The site on this target, a carboxymuconolactone decarboxylase family protein, posed a problem of mixed chemistry: a binder had to cover a largely helical surface of aliphatic and aromatic side chains while accommodating the acids, arginines and histidines among them. All structures and effects described here were model predictions, and none was tested by experiment.

Target sequence: MTDISRLHRELIARVLGNDATAPLELRRAAFDNRGLDEPMRSLVDKVAVHSDAVTDEDVSAVRAAGLSEDQVFEIVVCAAIGQADRHHSCALVALAEATGEGRGGR

Starting binder sequence: MDEFLEALYILRKIAKKSGKFSEYFEYLKAAYNVLKRNFGSESPYFEDVEEFIKEFEEFLKENQ

This is the structural model for those sequences.
Amino acid sequence: MTDISRLHRELIARVLGNDATAPLELRRAAFDNRGLDEPMRSLVDKVAVHSDAVTDEDVSAVRAAGLSEDQVFEIVVCAAIGQADRHHSCALVALAEATGEGRGGR
Amino acid sequence: MDEFLEALYILRKIAKKSGKFSEYFEYLKAAYNVLKRNFGSESPYFEDVEEFIKEFEEFLKENQ
């Protein structure tokens, strides 16, 4: 429990930290798989939950929208780790640590 | 970039420690499938990502 949870927190700290080329707002949205505009929304959703459906067009659309290859790498890693975090948190203790929405009361 | 490659290595460590290797491998595989499409063979990151995936596939094979 402790080592795995600590490693998950380290993952989050790295991908949502300051050492990145993609803006934090974009990386957080990719991590959450929420709040993204097209074409990033389709790519990130597929990475998170439909990875076998990713196409060359999904990637090229994001690059054409102006993201560099570094930025695409960053949001894809964020999407993958965000999905892993959601699955880990659900399996560990559904509501014991915090609410799913991050409110302190409930 | 280095922070995000390190994050992938940490995710591999979690997969190894958690006993949920197949589930975590699917997340890594999803990222890999996009990254190889994104990074051409001339990209400075292509070799690092490809090497990471080869190591992960070897790890999966050894731990079956």
């Amino acid at each position: 429990m402790t080592d795995i949870s600590r490693l998950h927190r380290e993952l989050i700290a790295r991908v949502l930290g300051n050492d990145a080329t993609a803006p934090l707002e974009l990386r957080r949205a990719a991590f959450d798989n929420r709040g993204l505009d097209e074409p990033m929304r389709s790519l990130v959703d597929k990475v998170a939950v439909h990875s076998d459906a990713v196409t060359d067009e999904d990637v090229s659309a994001v690059r054409a929208a102006g993201l560099s290859e570094d930025q695409v790498f960053e949001i894809v890693v964020c999407a993958a780790i965000g999905q892993a975090d959601r699955h880990h948190s659900c399996a560990l203790v559904a509501l014991a640590e915090a609410t799913g929405e991050g409110r302190g009361g409930r | 970039m280095d922070e995000f490659l390190e994050a992938l290595y940490i995710l591999r460590k979690i997969a190894k420690k958690s006993g949920k290797f197949s589930e975590y491998f699917e997340y890594l595989k999803a990222a890999y499938n996009v990254l190889k499409r994104n990074f051409g063979s001339e990209s400075p990151y292509f070799e690092d990502v490809e090497e990471f995936i080869k190591e992960f596939e070897e790890f999966l094979k050894e731990n079956q």

The starting design, a 64-residue minibinder, engaged the target mainly through its first two helices. Each mutant was compared with the parent, meaning the best design up to that point.

Introduced into helix 1 of the binder, I14→V gave a lower predicted affinity. The isoleucine had reached target I4, L7, H8 and L11, whereas valine touched only L7. Removing one methylene apparently left this mostly nonpolar patch underfilled, and the parent was retained.

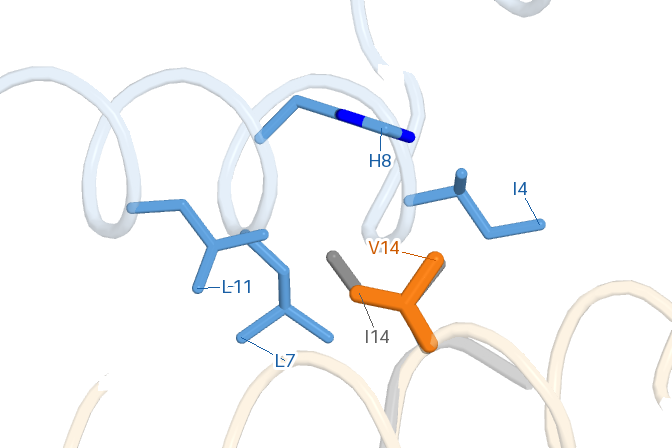
Binder I14→V beside target I4, L7, H8 and L11, with the old side chain gray, the new one orange and target residues blue. Only one of the repeated predictions is pictured each time, with dashes for its possible hydrogen bonds; the text goes by what most predictions agree on, which may be fewer bonds.

The binder was next changed by M1→P and F39→Y, and predicted binding was enhanced. In helix 2, tyrosine preserved the phenylalanine's contacts with target E69 and F73 and added a hydrogen bond to D70, a natural partner for a hydroxyl. The N-terminal proline kept the methionine's contact with target F73 and also touched D70. Either swap could have contributed, and both were carried forward.

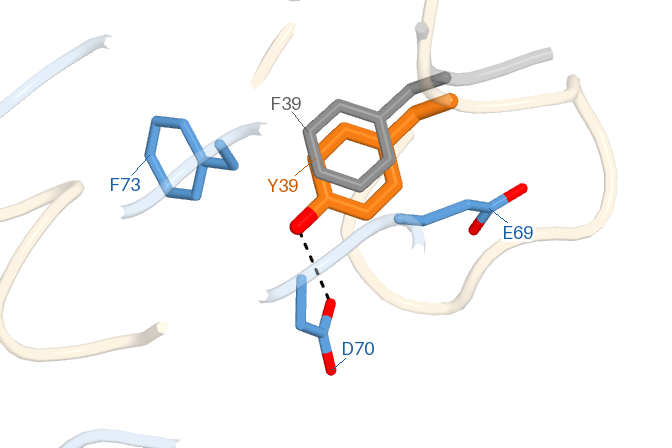
Binder F39→Y with target E69, D70 and F73.

The combination of E3→P, Y27→H and A31→I boosted modelled affinity. In helix 2, A31 had only grazed target V76, while isoleucine fitted against V76, V77 and A80. H27 stayed beside target Q83 and A84 but lacked the tyrosine's hydrogen bond to H87. In helix 1, proline gave up a salt bridge to target R14 but removed a negative charge near D19. Fuller packing and reduced repulsion were both plausible causes, and this mutant became the parent.

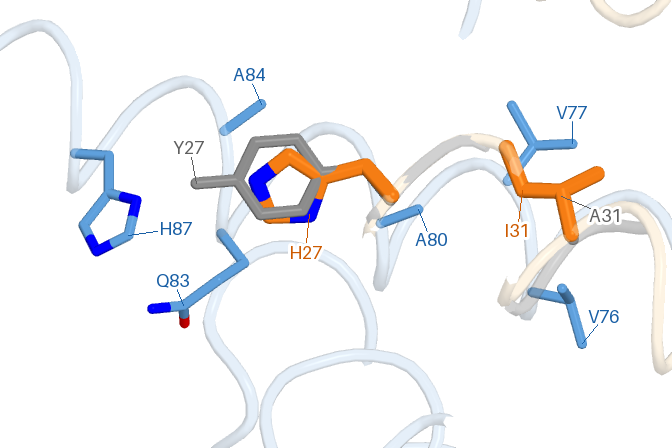
Binder Y27→H and A31→I with target V76, V77, A80, Q83, A84 and H87.

With L8→W, L11→R and Y24→E, predicted binding weakened sharply, and the complex could not be modelled reliably. In the parent, binder L8 had rested against target F73 and V77, binder L11 against the target's own L11, and Y24 against H8 and A84. Excess bulk or charges in nonpolar surroundings may have been responsible. All three swaps were discarded.

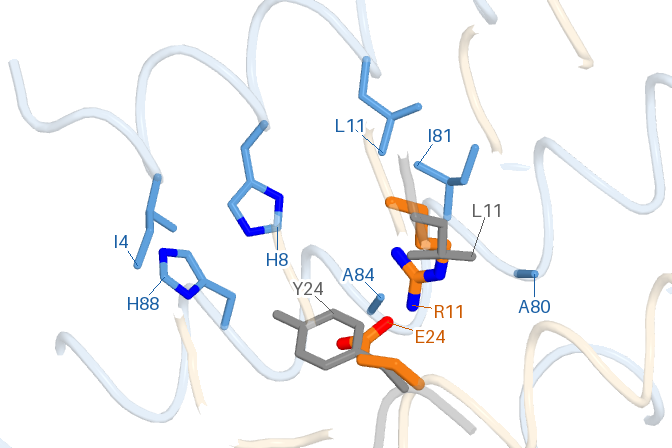
Binder Y24→E and L11→R with target I4, H8, L11, A80, I81, A84 and H88.

Together, K13→L and E23→V gave a far lower computed affinity and were dropped. Leucine touched target L7 just as the lysine had. In helix 2, however, E23 had hydrogen-bonded to target H87, and valine made no lasting contact. The missing polar interaction was the more visible explanation, although it was not isolated.

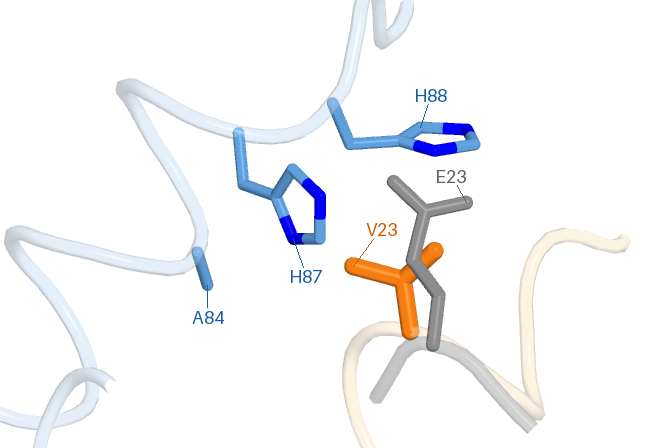
Binder E23→V with target A84, H87 and H88.

The swaps I10→V, S18→E and A30→K led to a severe impairment of predicted binding, with no credible placement on the target. In helix 1, I10 had lain against target L7, L11 and R14, and S18 against I4. In helix 2, A30 had sat against target V47 and S51, where a long, charged lysine may not have fitted. The parent was kept.

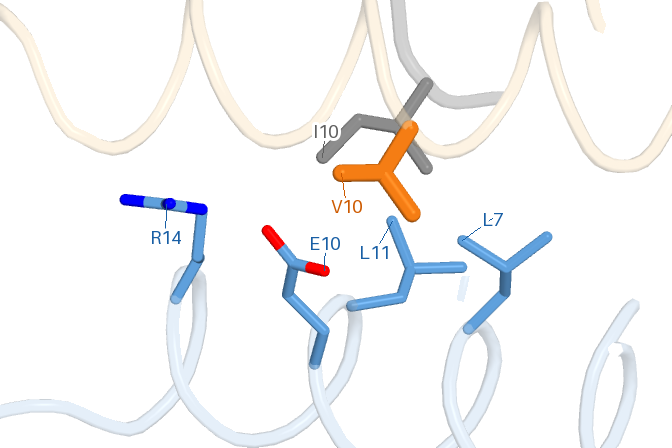
Binder I10→V with target L7, E10, L11 and R14.

The L35→N and N38→R pair greatly compromised modelled affinity and left the binding geometry undetermined. These helix 2 residues had covered target F73 (L35) and V59, E69 and V72 (N38), with N38 also hydrogen-bonding to the E69 backbone. Asparagine would have been a poor partner for an aromatic face, and arginine may have been crowded or repelled by target R63. Neither was retained.

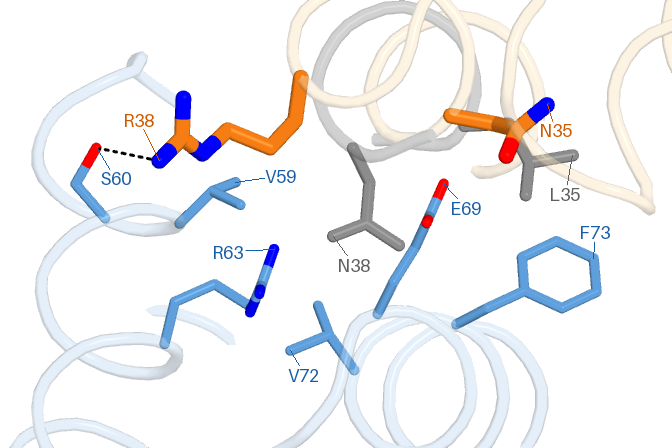
Binder N38→R and L35→N with target V59, S60, R63, E69, V72 and F73.

With P3→E, I10→L and I31→A, predicted binding fell steeply. Glutamate restored both the salt bridge to target R14 and the like charge near D19, while alanine surrendered most of the packing against V76, V77 and A80. Leucine touched target E10 and L11 but lost the isoleucine's contacts with L7 and R14. The result was consistent with a need for well-fitted side chains at binder positions 10 and 31, and the parent stood.

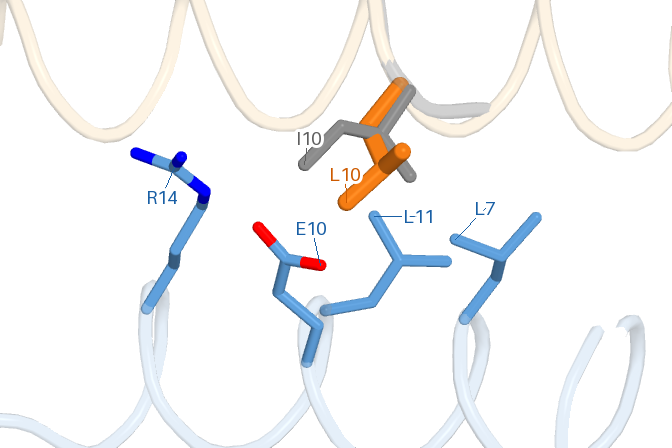
Binder I10→L with target L7, E10, L11 and R14.

Introduced alone into helix 2, Y24→L gave a much lower predicted affinity and was rejected. The tyrosine had hydrogen-bonded to target H8 and lain against H8 and A84, whereas leucine reached only A80. Hydrophobicity alone therefore seemed insufficient. The ring's reach, its hydroxyl or both probably mattered, in keeping with the earlier mutant that carried glutamate here.

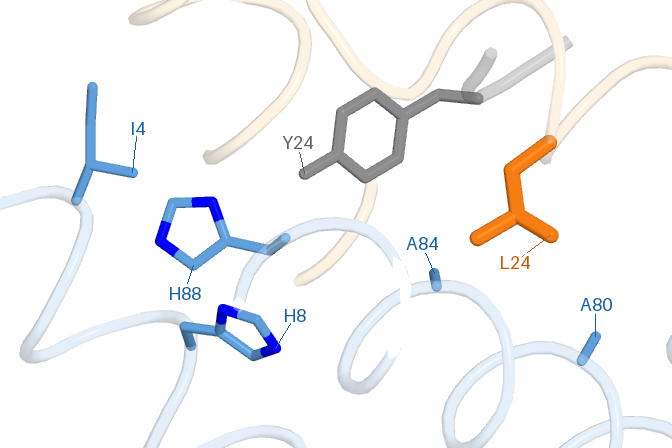
Binder Y24→L with target I4, H8, A80, A84 and H88.

The binder was then changed by L11→Y, N38→L and F46→V, and the computed result was stronger binding. Tyrosine extended beyond target L11 to I81 and A84. L38 gave up the hydrogen bond to the target E69 backbone but kept the contacts with V59, E69 and V72 and added R63 and F73. Position 46, in helix 3, had no persistent target contact before or after. Arginine had appeared at positions 11 and 38 in much weaker mutants, suggesting that both sites preferred uncharged packing. All three swaps entered the parent.

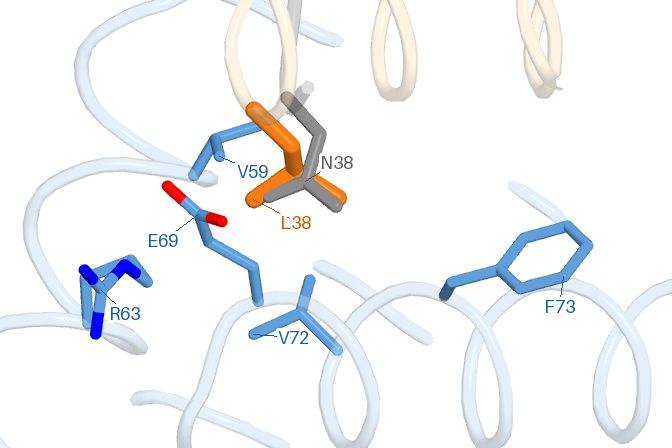
Binder N38→L with target V59, R63, E69, V72 and F73.

Combining E6→A, I10→V and Y39→F heavily compromised predicted affinity. Alanine still touched target R14 but offered it no complementary charge, and valine no longer reached that arginine. Phenylalanine stayed against target E69 but lost the hydrogen bonds to the D70 side chain and the backbone of E69 and D70. These losses may have added up, and the mutant was set aside.

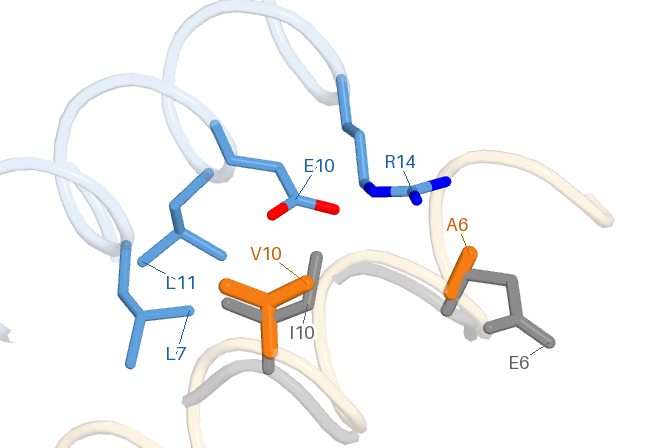
Binder I10→V and E6→A with target L7, E10, L11 and R14.

With F4→Y, K17→Y and I31→F, modelled binding weakened drastically, and no dependable complex emerged. In helix 1, F4 had been enclosed by target V15, A20, R27, F73, E74 and V77, and K17 had formed a salt bridge to D3. I31 had touched target V76. An added hydroxyl at position 4 or a ring at position 31 could have overfilled its space. The parent was unchanged.

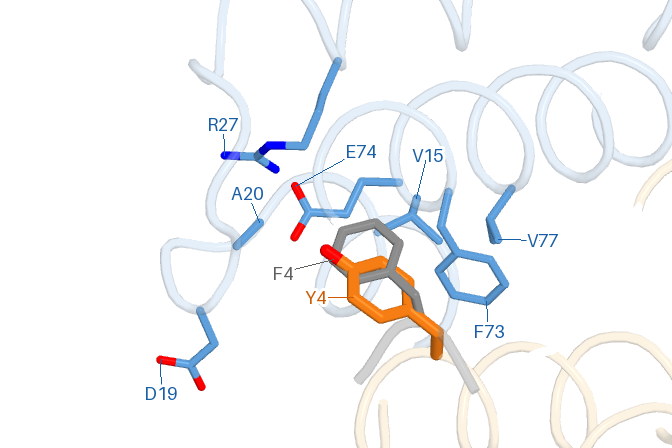
Binder F4→Y with target V15, D19, A20, R27, F73, E74 and V77.

On its own, N33→K in helix 2 gave an improved predicted affinity. The asparagine had made no sustained contact, but lysine lay against target V54 and hydrogen-bonded to its backbone. Its length probably brought the amino group within reach of this loop. The swap was adopted, even though contacts from binder K17 to target D3 and from binder I31 to target V76 lapsed.

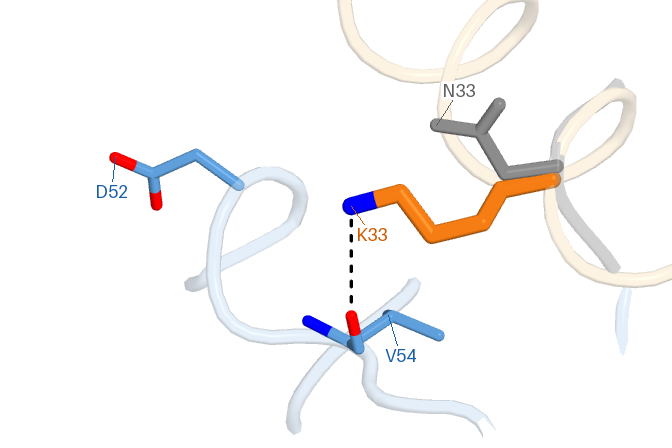
Binder N33→K with target D52 and V54.

The binder was changed by D2→N, S18→L and F56→E, and predicted binding was impaired. Leucine engaged target I4 and H88, where serine had only brushed I4. Position 2 remained marginal to target F73, and position 56 in helix 3 stayed off the interface, though binder I14 lost target L11. The contacts did not clearly explain the decline, and the parent was kept.

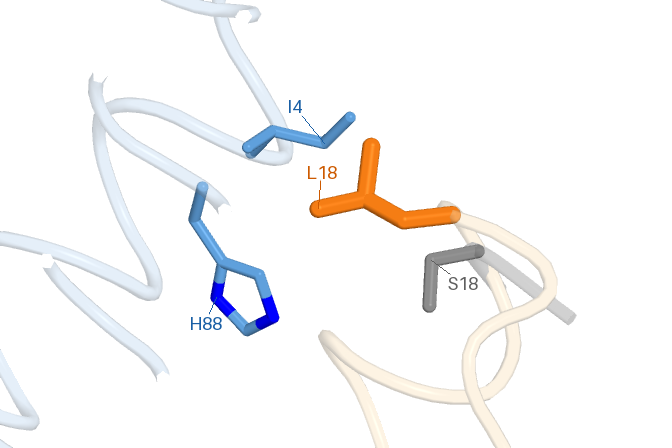
Binder S18→L with target I4 and H88.

The K13→M, K17→Y and H27→L swaps reduced computed affinity and were not carried forward. Methionine preserved the contact with target L7, but Y17 lost L7 and scarcely reached I4. L27 spread over target A48, A80, Q83 and A84 without the histidine's hydrogen bond to the A48 backbone, and binder E23 also lost its bond to target H87. The added nonpolar contact apparently did not compensate.

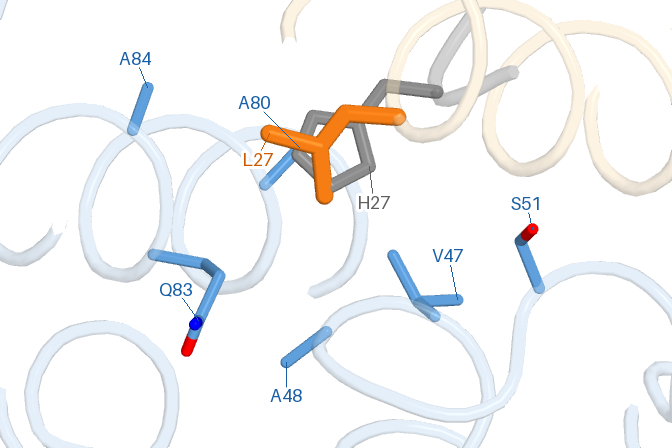
Binder H27→L with target V47, A48, S51, A80, Q83 and A84.

With L60→I, predicted binding held roughly steady. Neither isomer made regular contact with the target from this helix 3 position, so little change was expected, and the parent was retained.

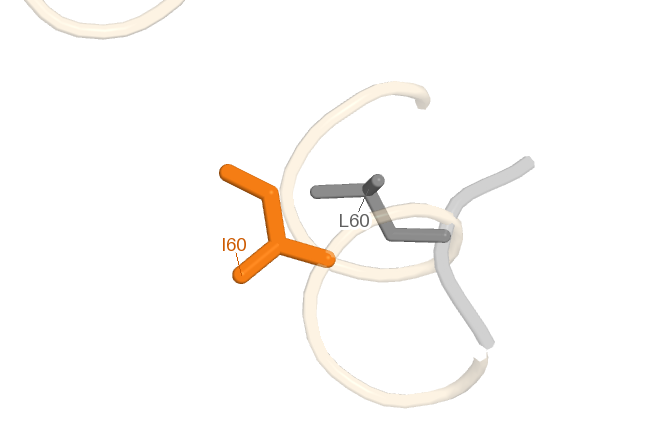
Binder L60→I, with no target residue close enough to be drawn.

The best design overall was the N33→K mutant, which also carried M1→P, E3→P, L11→Y, Y27→H, A31→I, N38→L, F39→Y and F46→V. Its interface was modelled with confidence, and its predicted binding was far better than that of the starting design.

Final binder sequence: PDPFLEALYIYRKIAKKSGKFSEYFEHLKAIYKVLKRLYGSESPYVEDVEEFIKEFEEFLKENQ

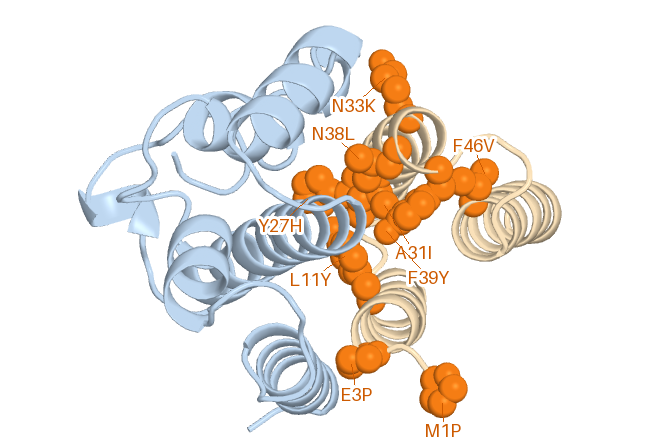
The final complex, with the target pale blue, the binder pale orange and side chains that differ from the start shown as orange spheres.

Overall, the predictions favored closely fitted, uncharged side chains over the target's nonpolar surface. Binder F4, L5, I31 and L35 covered the region around target F73 and V77, binder V34 and L38 covered that around target V59, and binder I10, Y11 and I14 covered target L7, L11 and I81. Around this core, the models favored specific polar partners: binder K33 and H27 for the target backbone at V54 and A48, Y39 for target D70, E23 for target H87 and E6 for target R14. Tyrosine was also preferred at binder position 24, although it showed no steady contact in the final model.

Only the preferences at binder positions 14, 24 and 33 rested on single swaps, and the rest were inferred from combinations or from contacts alone. With that caveat, the predictions argued against shortening I10, I14 or I31, adding bulk at positions 4, 8, 30 or 31, placing charge at positions 11 or 38, and exchanging hydrogen-bonding side chains at positions 23, 24, 27 or 39 for purely hydrophobic ones.